# Side-chain preferences of a minibinder against a DsrE family protein

The starting design is an 86-residue minibinder that lays two helices and a loop against a helical surface of its target, a DsrE family protein from Bacteroidia.

Target sequence: MSANDKLTILWTTDNKDTVFNMLAMYALNSKNRGWWKHINIILWGASVKLVANDTQVQTEILEMLQSGITIEACQDCCENFGVASIITNLGITVRYMGIPLTEYLKNGEKILSI

Starting binder sequence: SFREALGEAMAVADGEMRKLVIQVASTWRSIVFAEDGASREQVERAARRLEQLKREARRLTSDPRMLRLFERAVEAAIREMREVVQ

Co-folded model of the target and the binder:
């Protein structure tokens, strides 16, 4: 996979307005319009709690997954919030993200932090 | 708002109904965020698609709460799509 074909979004915010009016809008529109062949989203921090508890945000998550966007979540965050089962049931991969994120950065992958 | 109605429908939806709720969202997005703006013809075609989804929902479930929430979400989507007509 070419580095120019993949975008990684590090999603940390729990601000719903930012999620609806920037993050979900850009990720879905850019994926659906073919601007990125591959989009991967990493849930890390407060975003994990928001996704676990908010059905409006969960609908956006499910739309993203259906569009072929991949989503993974920080396992430590999921355990700290007690929501690993909920996150996994949405179709999100839960794993330790410290090493993967470090490798993405060292490999020069395109990363957008929100 | 549409997002509120959609979230309420999603909270009750299971199985195949979840797929329909997602289709409402994606249809709405294709109009509201159309690259060059949506024409009236595109909006009305999308509205007809959403009306078809209401009929499909009635075939998938007889749960009156699910149907009411789904239909509310569809109506909200149609209203918003018609508001952005170019």
């Amino acid at each position: 996979m070419s580095a120019n074909d993949k975008l990684t979004i590090l999603w940390t915010t729990d601000n719903k307005d930012t999620v609806f009016n920037m993050l979900a809008m850009y990720a879905l529109n850019s994926k659906n319009r073919g601007w990125w062949k591959h989009i991967n989203i990493i849930l890390w921090g407060a975003s994990v709690k928001l996704v676990a508890n908010d059905t409006q945000v969960q609908t956006e998550i499910l739309e993203m997954l259906q569009s072929g966007i991949t989503i993974e979540a920080c396992q430590d965050c999921c355990e700290n919030f007690g929501v690993a089962s909920i996150i996994t049931n949405l179709g999100i991969t839960v794993r330790y993200m410290g090493i993967p994120l470090t490798e993405y950065l060292k490999n020069g992958e395109k990363i957008l932090s929100i | 708002s549409f997002r509120e109605a959609l979230g309420e429908a999603m909270a009750v939806a299971d199985g195949e109904m979840r797929k329909l709720v997602i289709q409402v969202a994606s249809t709405w997005r294709s109009i509201v965020f159309a690259e060059d703006g949506a024409s009236r013809e595109q909006v009305e075609r999308a509205a007809r698609r959403l009306e078809q989804l209401k009929r499909e929902a009635r075939r998938l479930t007889s749960d009156p709460r699910m149907l009411r929430l789904f239909e509310r979400a569809v109506e909200a989507a149609i209203r918003e799509m018609r508001e952005v007509v170019q």

All structures and binding effects described here are predicted by computation, and none is measured.

On binder helix 1, R3 rests against target F20 and forms a salt bridge with target E60. Binder L6 and M10 meet target T59, with M10 also reaching target L62, while binder G7 makes a backbone hydrogen bond to target T55 and binder A11 lies against the same threonine. On helix 2, binder I22 contacts target L62, and binder R29 lies along target L28 and E63, pairing its charge with target E60 and E63. Binder F33 sits on target M25 and makes a backbone hydrogen bond to target R33, which also forms a salt bridge with E35 in the binder's loop.

Each mutant is compared with the parent, meaning the best design up to that point, and every swap is in the binder.

## The surface around target T59, E60 and E63

With R29D, the predicted affinity of the binder for the target falls. The parent's arginine bridges target E60 and E63, whereas the mutant cannot be placed on the target with confidence. A short, negative side chain probably both forfeits the salt bridges and repels the two glutamates. The starting design remains the parent.

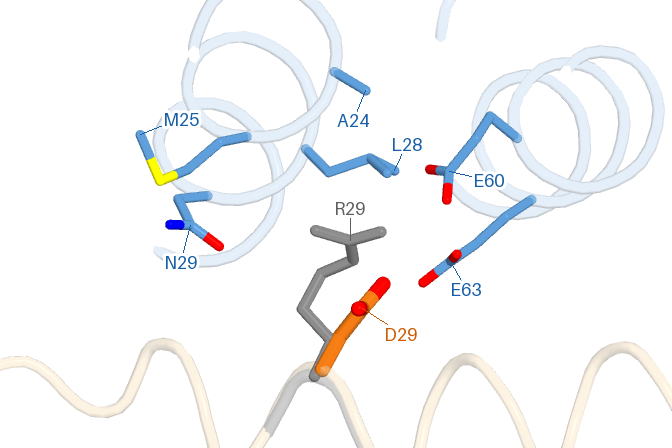
R29D laid onto the parent's pose near target L28, E60 and E63, with the old side chain in gray, the new one in orange and target residues in blue. These views use one predicted model apiece and draw its polar contacts as dashes; the discussion ignores those that don't recur across predictions.

The likely reading of L6A is a large gain in predicted affinity. Leucine lies against target T59, which alanine only grazes, so added contact does not explain the gain. One possibility is that leucine crowds this spot and a methyl group lets helix 1 settle more comfortably. L6A is carried forward.

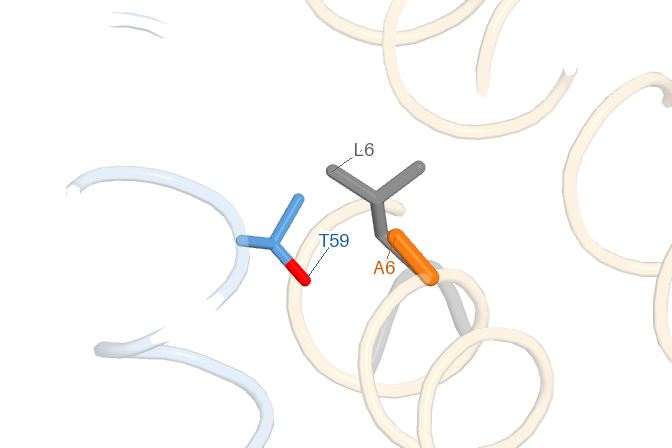
L6A beside target T59.

As a result of R3M/E4Y, the modelled interaction is severely undermined. In the parent, binder R3 engages target F20 and E60, and binder E4 just brushes target Q56; the mutant has no reliable bound arrangement. Methionine cannot form the salt bridge, which is a plausible cause, but the bulky tyrosine may also contribute. Neither swap is kept.

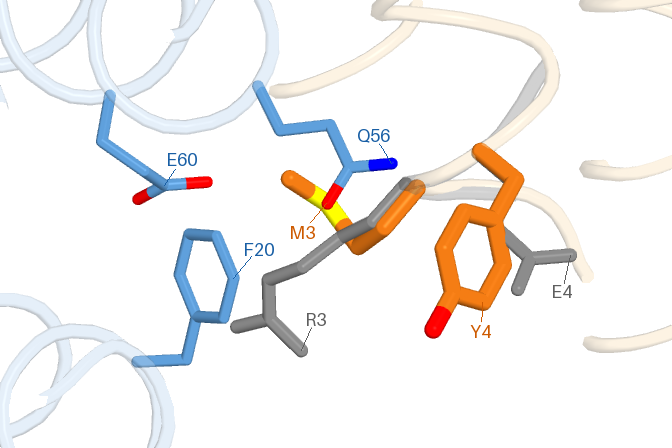
R3M/E4Y with target F20, Q56 and E60.

## Helix 2 and the adjoining loop

Where I22G is made, the binder's computed affinity is roughly preserved. Isoleucine's packing against target L62 gives way to glancing contacts with target L62, E63 and Q66. Meanwhile, binder M10 gains contact with target T55 and Q58, and binder K19 makes a backbone hydrogen bond to target Q66. These gains may offset the lost side chain and glycine's poor support of helices. With no clear advantage, the swap is set aside.

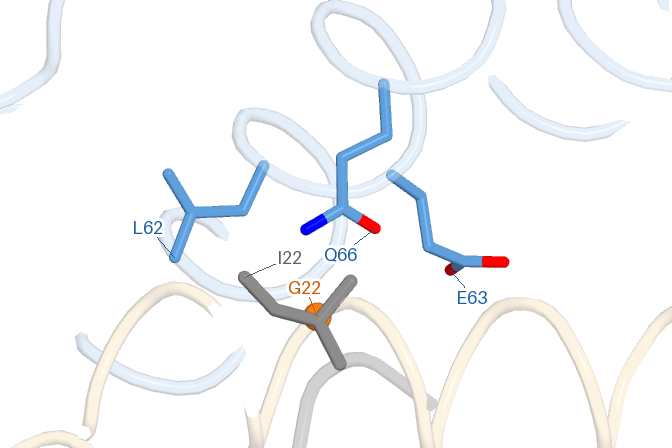
I22G facing target L62, E63 and Q66.

With E35F, predicted affinity drops steeply. The parent's glutamate lies against target R33, while phenylalanine spreads across target N29, R33 and W35. The backbone hydrogen bond of binder F33 moves from target R33 to target N29, and binder D36 picks up a salt bridge with target R33. The ring may win its extra contacts by pushing the loop out of a better arrangement. The parent keeps E35.

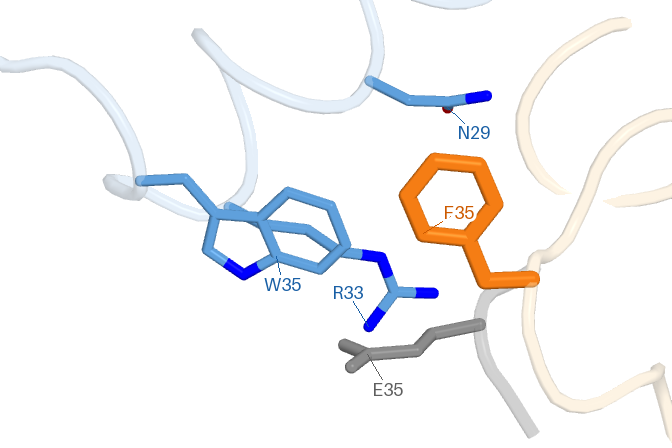
E35F among target N29, R33 and W35.

For R18Y/E35D, the prediction points to a large loss in affinity. Binder R18 leans on target L62 in the parent, but tyrosine finds no lasting contact. Aspartate at binder position 35 stays against target R33 and forms a salt bridge with it. The contacts thus cast more suspicion on R18Y, although this mutant cannot separate the two swaps, and both are dropped.

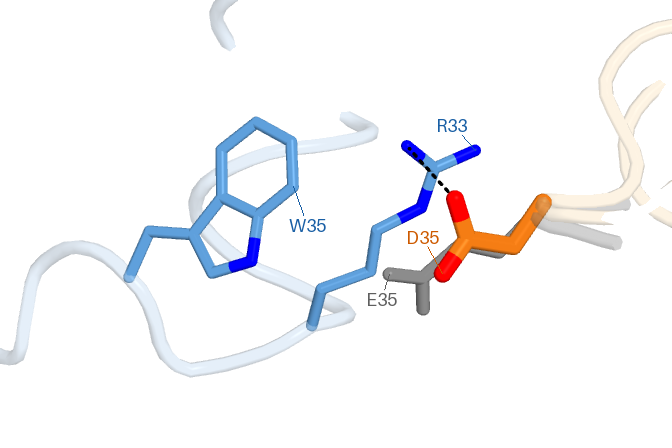
The E35D swap beside target R33 and W35.

## The ridge from target T55 to L62

Owing to G7A, the computed interaction is greatly weakened. Glycine makes a backbone hydrogen bond to target T55, whereas alanine presses against target T55 and Q56. Elsewhere, binder M10 loses its packing against target T59, and binder R29 its packing against target E63. The helices seem to approach so closely here that even a methyl group acts as a wedge, and the glycine is retained.

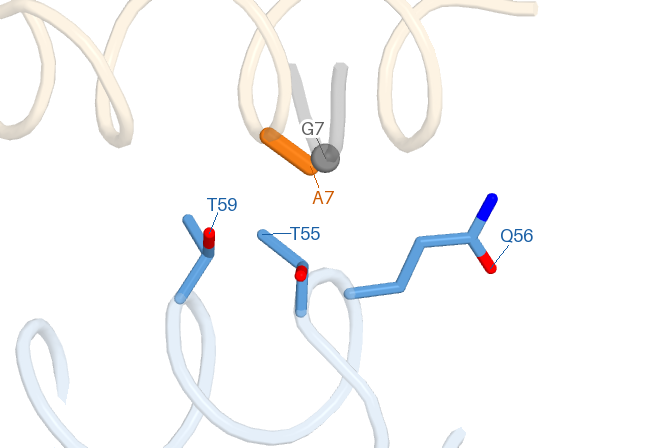
G7A with target T55, Q56 and T59.

Where R3L/A6K is introduced, expected affinity falls sharply. The parent has binder R3 on target F20 and E60, with binder A6 skimming target T59, but no dependable pose emerges for the mutant. Leucine removes the charge that pairs with the glutamate, and lysine returns bulk to a position where trimming helped. Either could be responsible, and the parent stands.

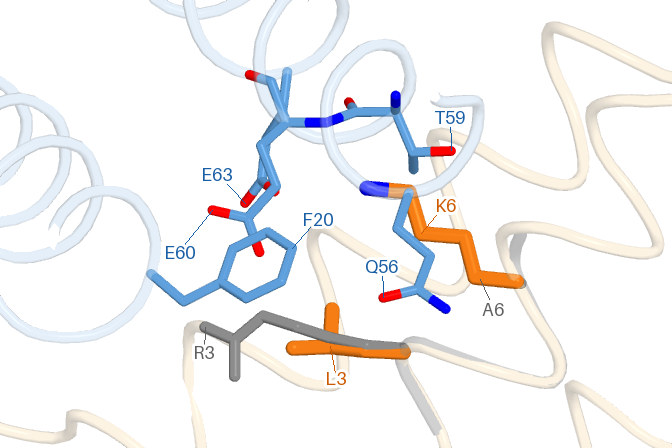
R3L/A6K laid onto the parent's pose, near target F20, T59 and E60.

With R18N, the binder's predicted affinity declines markedly. Arginine reaches target L62, whereas asparagine, like tyrosine before it, holds no stable contact with the target. This single swap shows that position 18 matters in its own right. Arginine's long, flexible stem can serve as a nonpolar packing surface, which may be what both replacements fail to present to the leucine. Binder R18 stays.

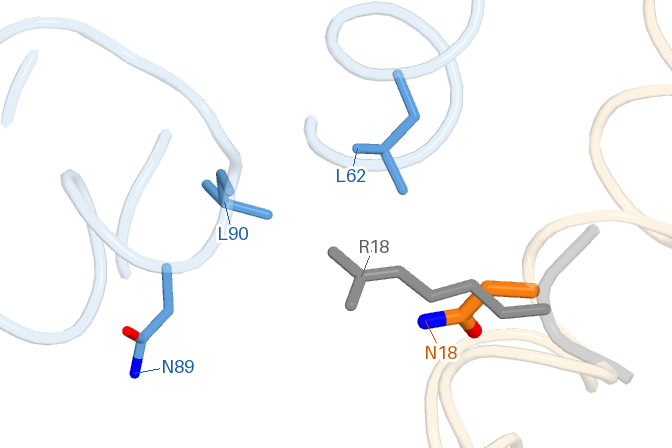
R18N near target L62, N89 and L90.

E8D/M10V reads as a probable gain in computed affinity. Binder position 8 goes from having no persistent contact to lightly touching target T55. At position 10, valine keeps methionine's contact with target T59 but gives up target L62. Shorter side chains may seat helix 1 better, though the contacts offer no clear explanation and neither swap can take the credit alone. Both join L6A in the parent.

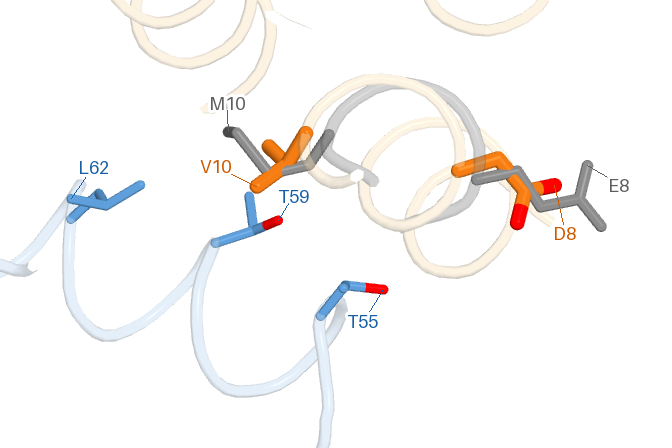
E8D/M10V opposite target T55, T59 and L62.

## Helix 2 against target E63 and Q66

Through A25N/R29W, the predicted interaction is badly undermined. In the parent, binder A25 sits at the edge of contact with target T59 and E63, and binder R29 bridges target E60 and E63. The mutant yields no trustworthy placement. Tryptophan cannot replace those charge pairs, and asparagine may crowd a narrow space, but their effects are not separable. Neither is adopted.

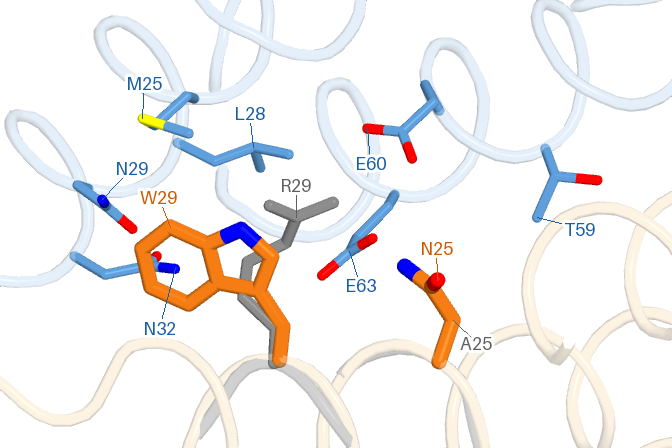
A25N/R29W laid onto the parent's pose, near target L28, T59, E60 and E63.

Where I22A is made, modelled affinity climbs. In this parent, isoleucine contacts target T59, L62, E63 and Q66. Alanine retains target L62 and Q66 and adds a backbone hydrogen bond to the latter. Binder V10 now reaches target L62, and binder A25 and S26 close onto target E63.

Removing bulk appears to let neighbouring residues approach the target. Alanine may do this while supporting the helix better than glycine, although I22G was made in a different parent. I22A is carried forward.

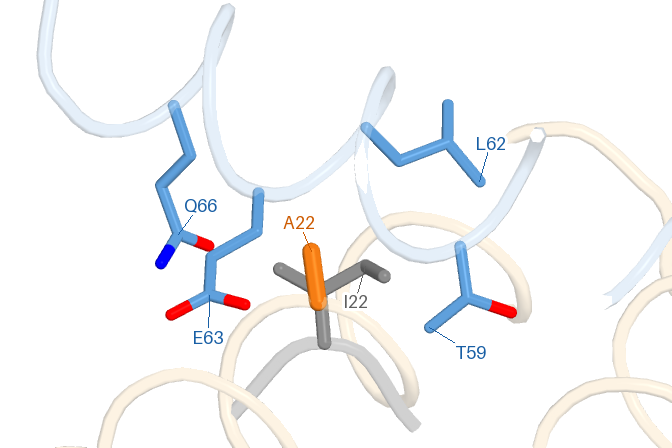
I22A with target T59, L62, E63 and Q66.

With R29E, expected affinity falls a long way. Arginine's contacts with target L28, E60 and E63 give way to a complex with no well-defined pose. Glutamate is longer than aspartate yet also fares poorly, which suggests that the difficulty lies in bringing negative charge to an acidic patch. The parent keeps its arginine.

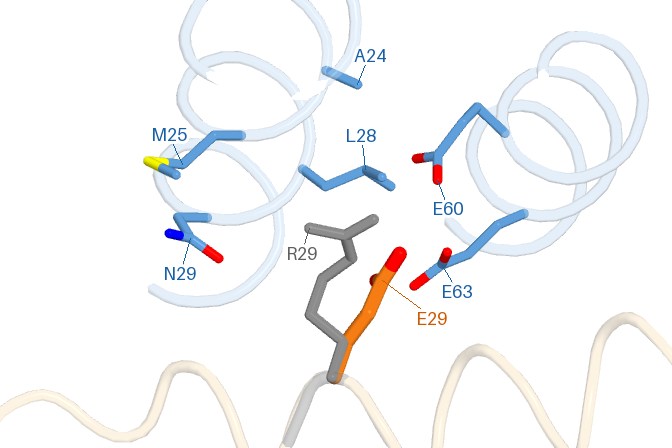
R29E laid onto the parent's pose, near target L28, E60 and E63.

## The loop and the borders of the acidic patch

The likely effect of E35P is a loss in predicted affinity. Proline lies against target R33 just as glutamate does, so the contacts do not account for the result. It may cost a general attraction to that arginine or constrain the loop unfavorably. The swap is not retained.

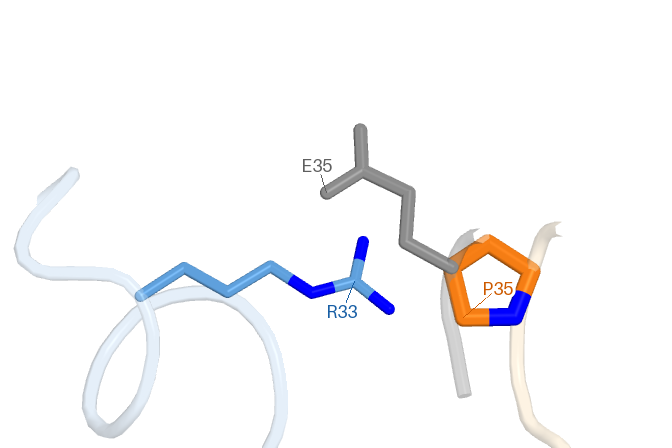
E35P beside target R33.

Because of A25G, the modelled interaction is much weakened. Alanine fits against target E63 in this parent, whereas glycine scarcely reaches it. The methyl group probably both fills a small space and steadies helix 2, so trimming here removes something useful. Binder A25 is kept.

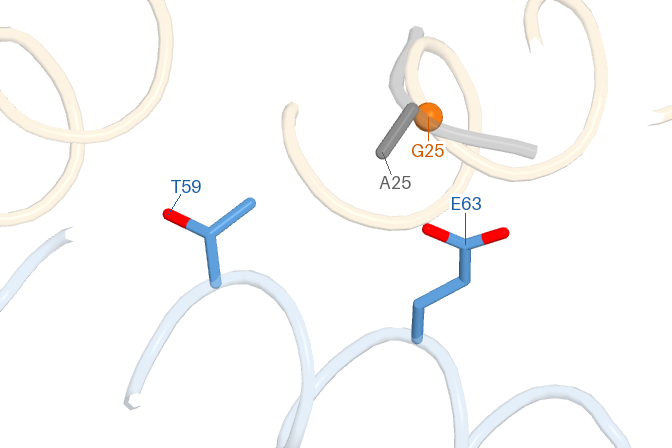
A25G facing target T59 and E63.

Where R3L is made alone, computed affinity drops substantially. Leucine settles against target Q56 in place of arginine's contacts with target F20 and E60. Binder V10 also loses target T59, and binder F33 loses its hydrogen bond to target R33; a salt bridge gained between binder E35 and target R33 does not compensate. These scattered changes suggest that binder R3 helps position the whole interface. The parent is unchanged.

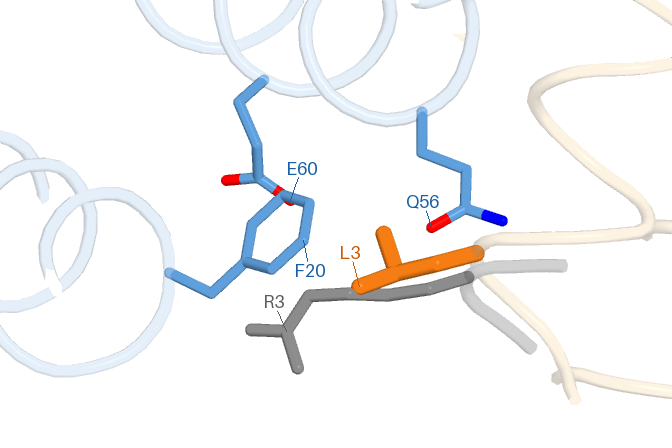
R3L among target F20, Q56 and E60.

## The interface as a whole

The best design of the series is L6A/E8D/M10V/I22A, which is predicted to bind far better than the start and has a confidently modelled interface.

Its sequence is: SFREAAGDAVAVADGEMRKLVAQVASTWRSIVFAEDGASREQVERAARRLEQLKREARRLTSDPRMLRLFERAVEAAIREMREVVQ

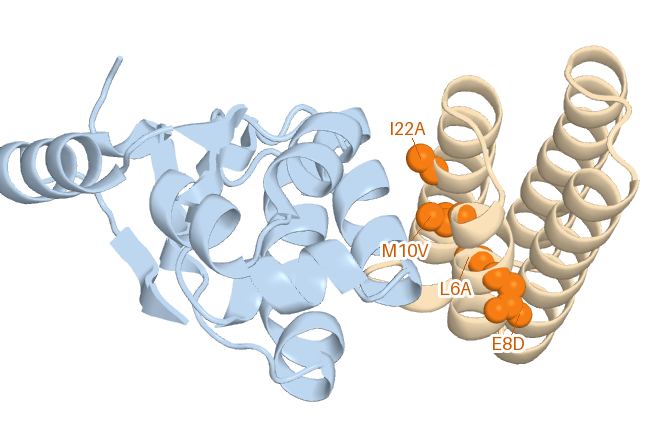
The whole final complex, with the target in pale blue, the binder in pale orange and side chains that differ from the start as orange spheres.

The predictions favor a binder that meets the target's acidic patch with two arginines: R3 against target F20 and E60, and R29 against target L28, E60 and E63. A third binder arginine, R18, is preferred beside target L62, apparently for its reach. In the loop, binder E35 suits target R33 better than phenylalanine or proline does. Binder F33 contacts target M25 and R33, and binder Q23 and S26 form hydrogen bonds with target Q66, although no swap tests these three positions.

Where the helices meet the ridge from target T55 to Q66, the predictions favor small binder side chains: alanine at 6, 22 and 25, glycine at 7, and valine at 10, the last tested only together with aspartate at 8. The preferred size is specific to each position, since adding a methyl group at 7 and removing one at 25 both carry a large predicted cost. The other changes to avoid are negative charge at binder position 29, an aromatic ring or proline at 35, and the loss of any of the three arginines.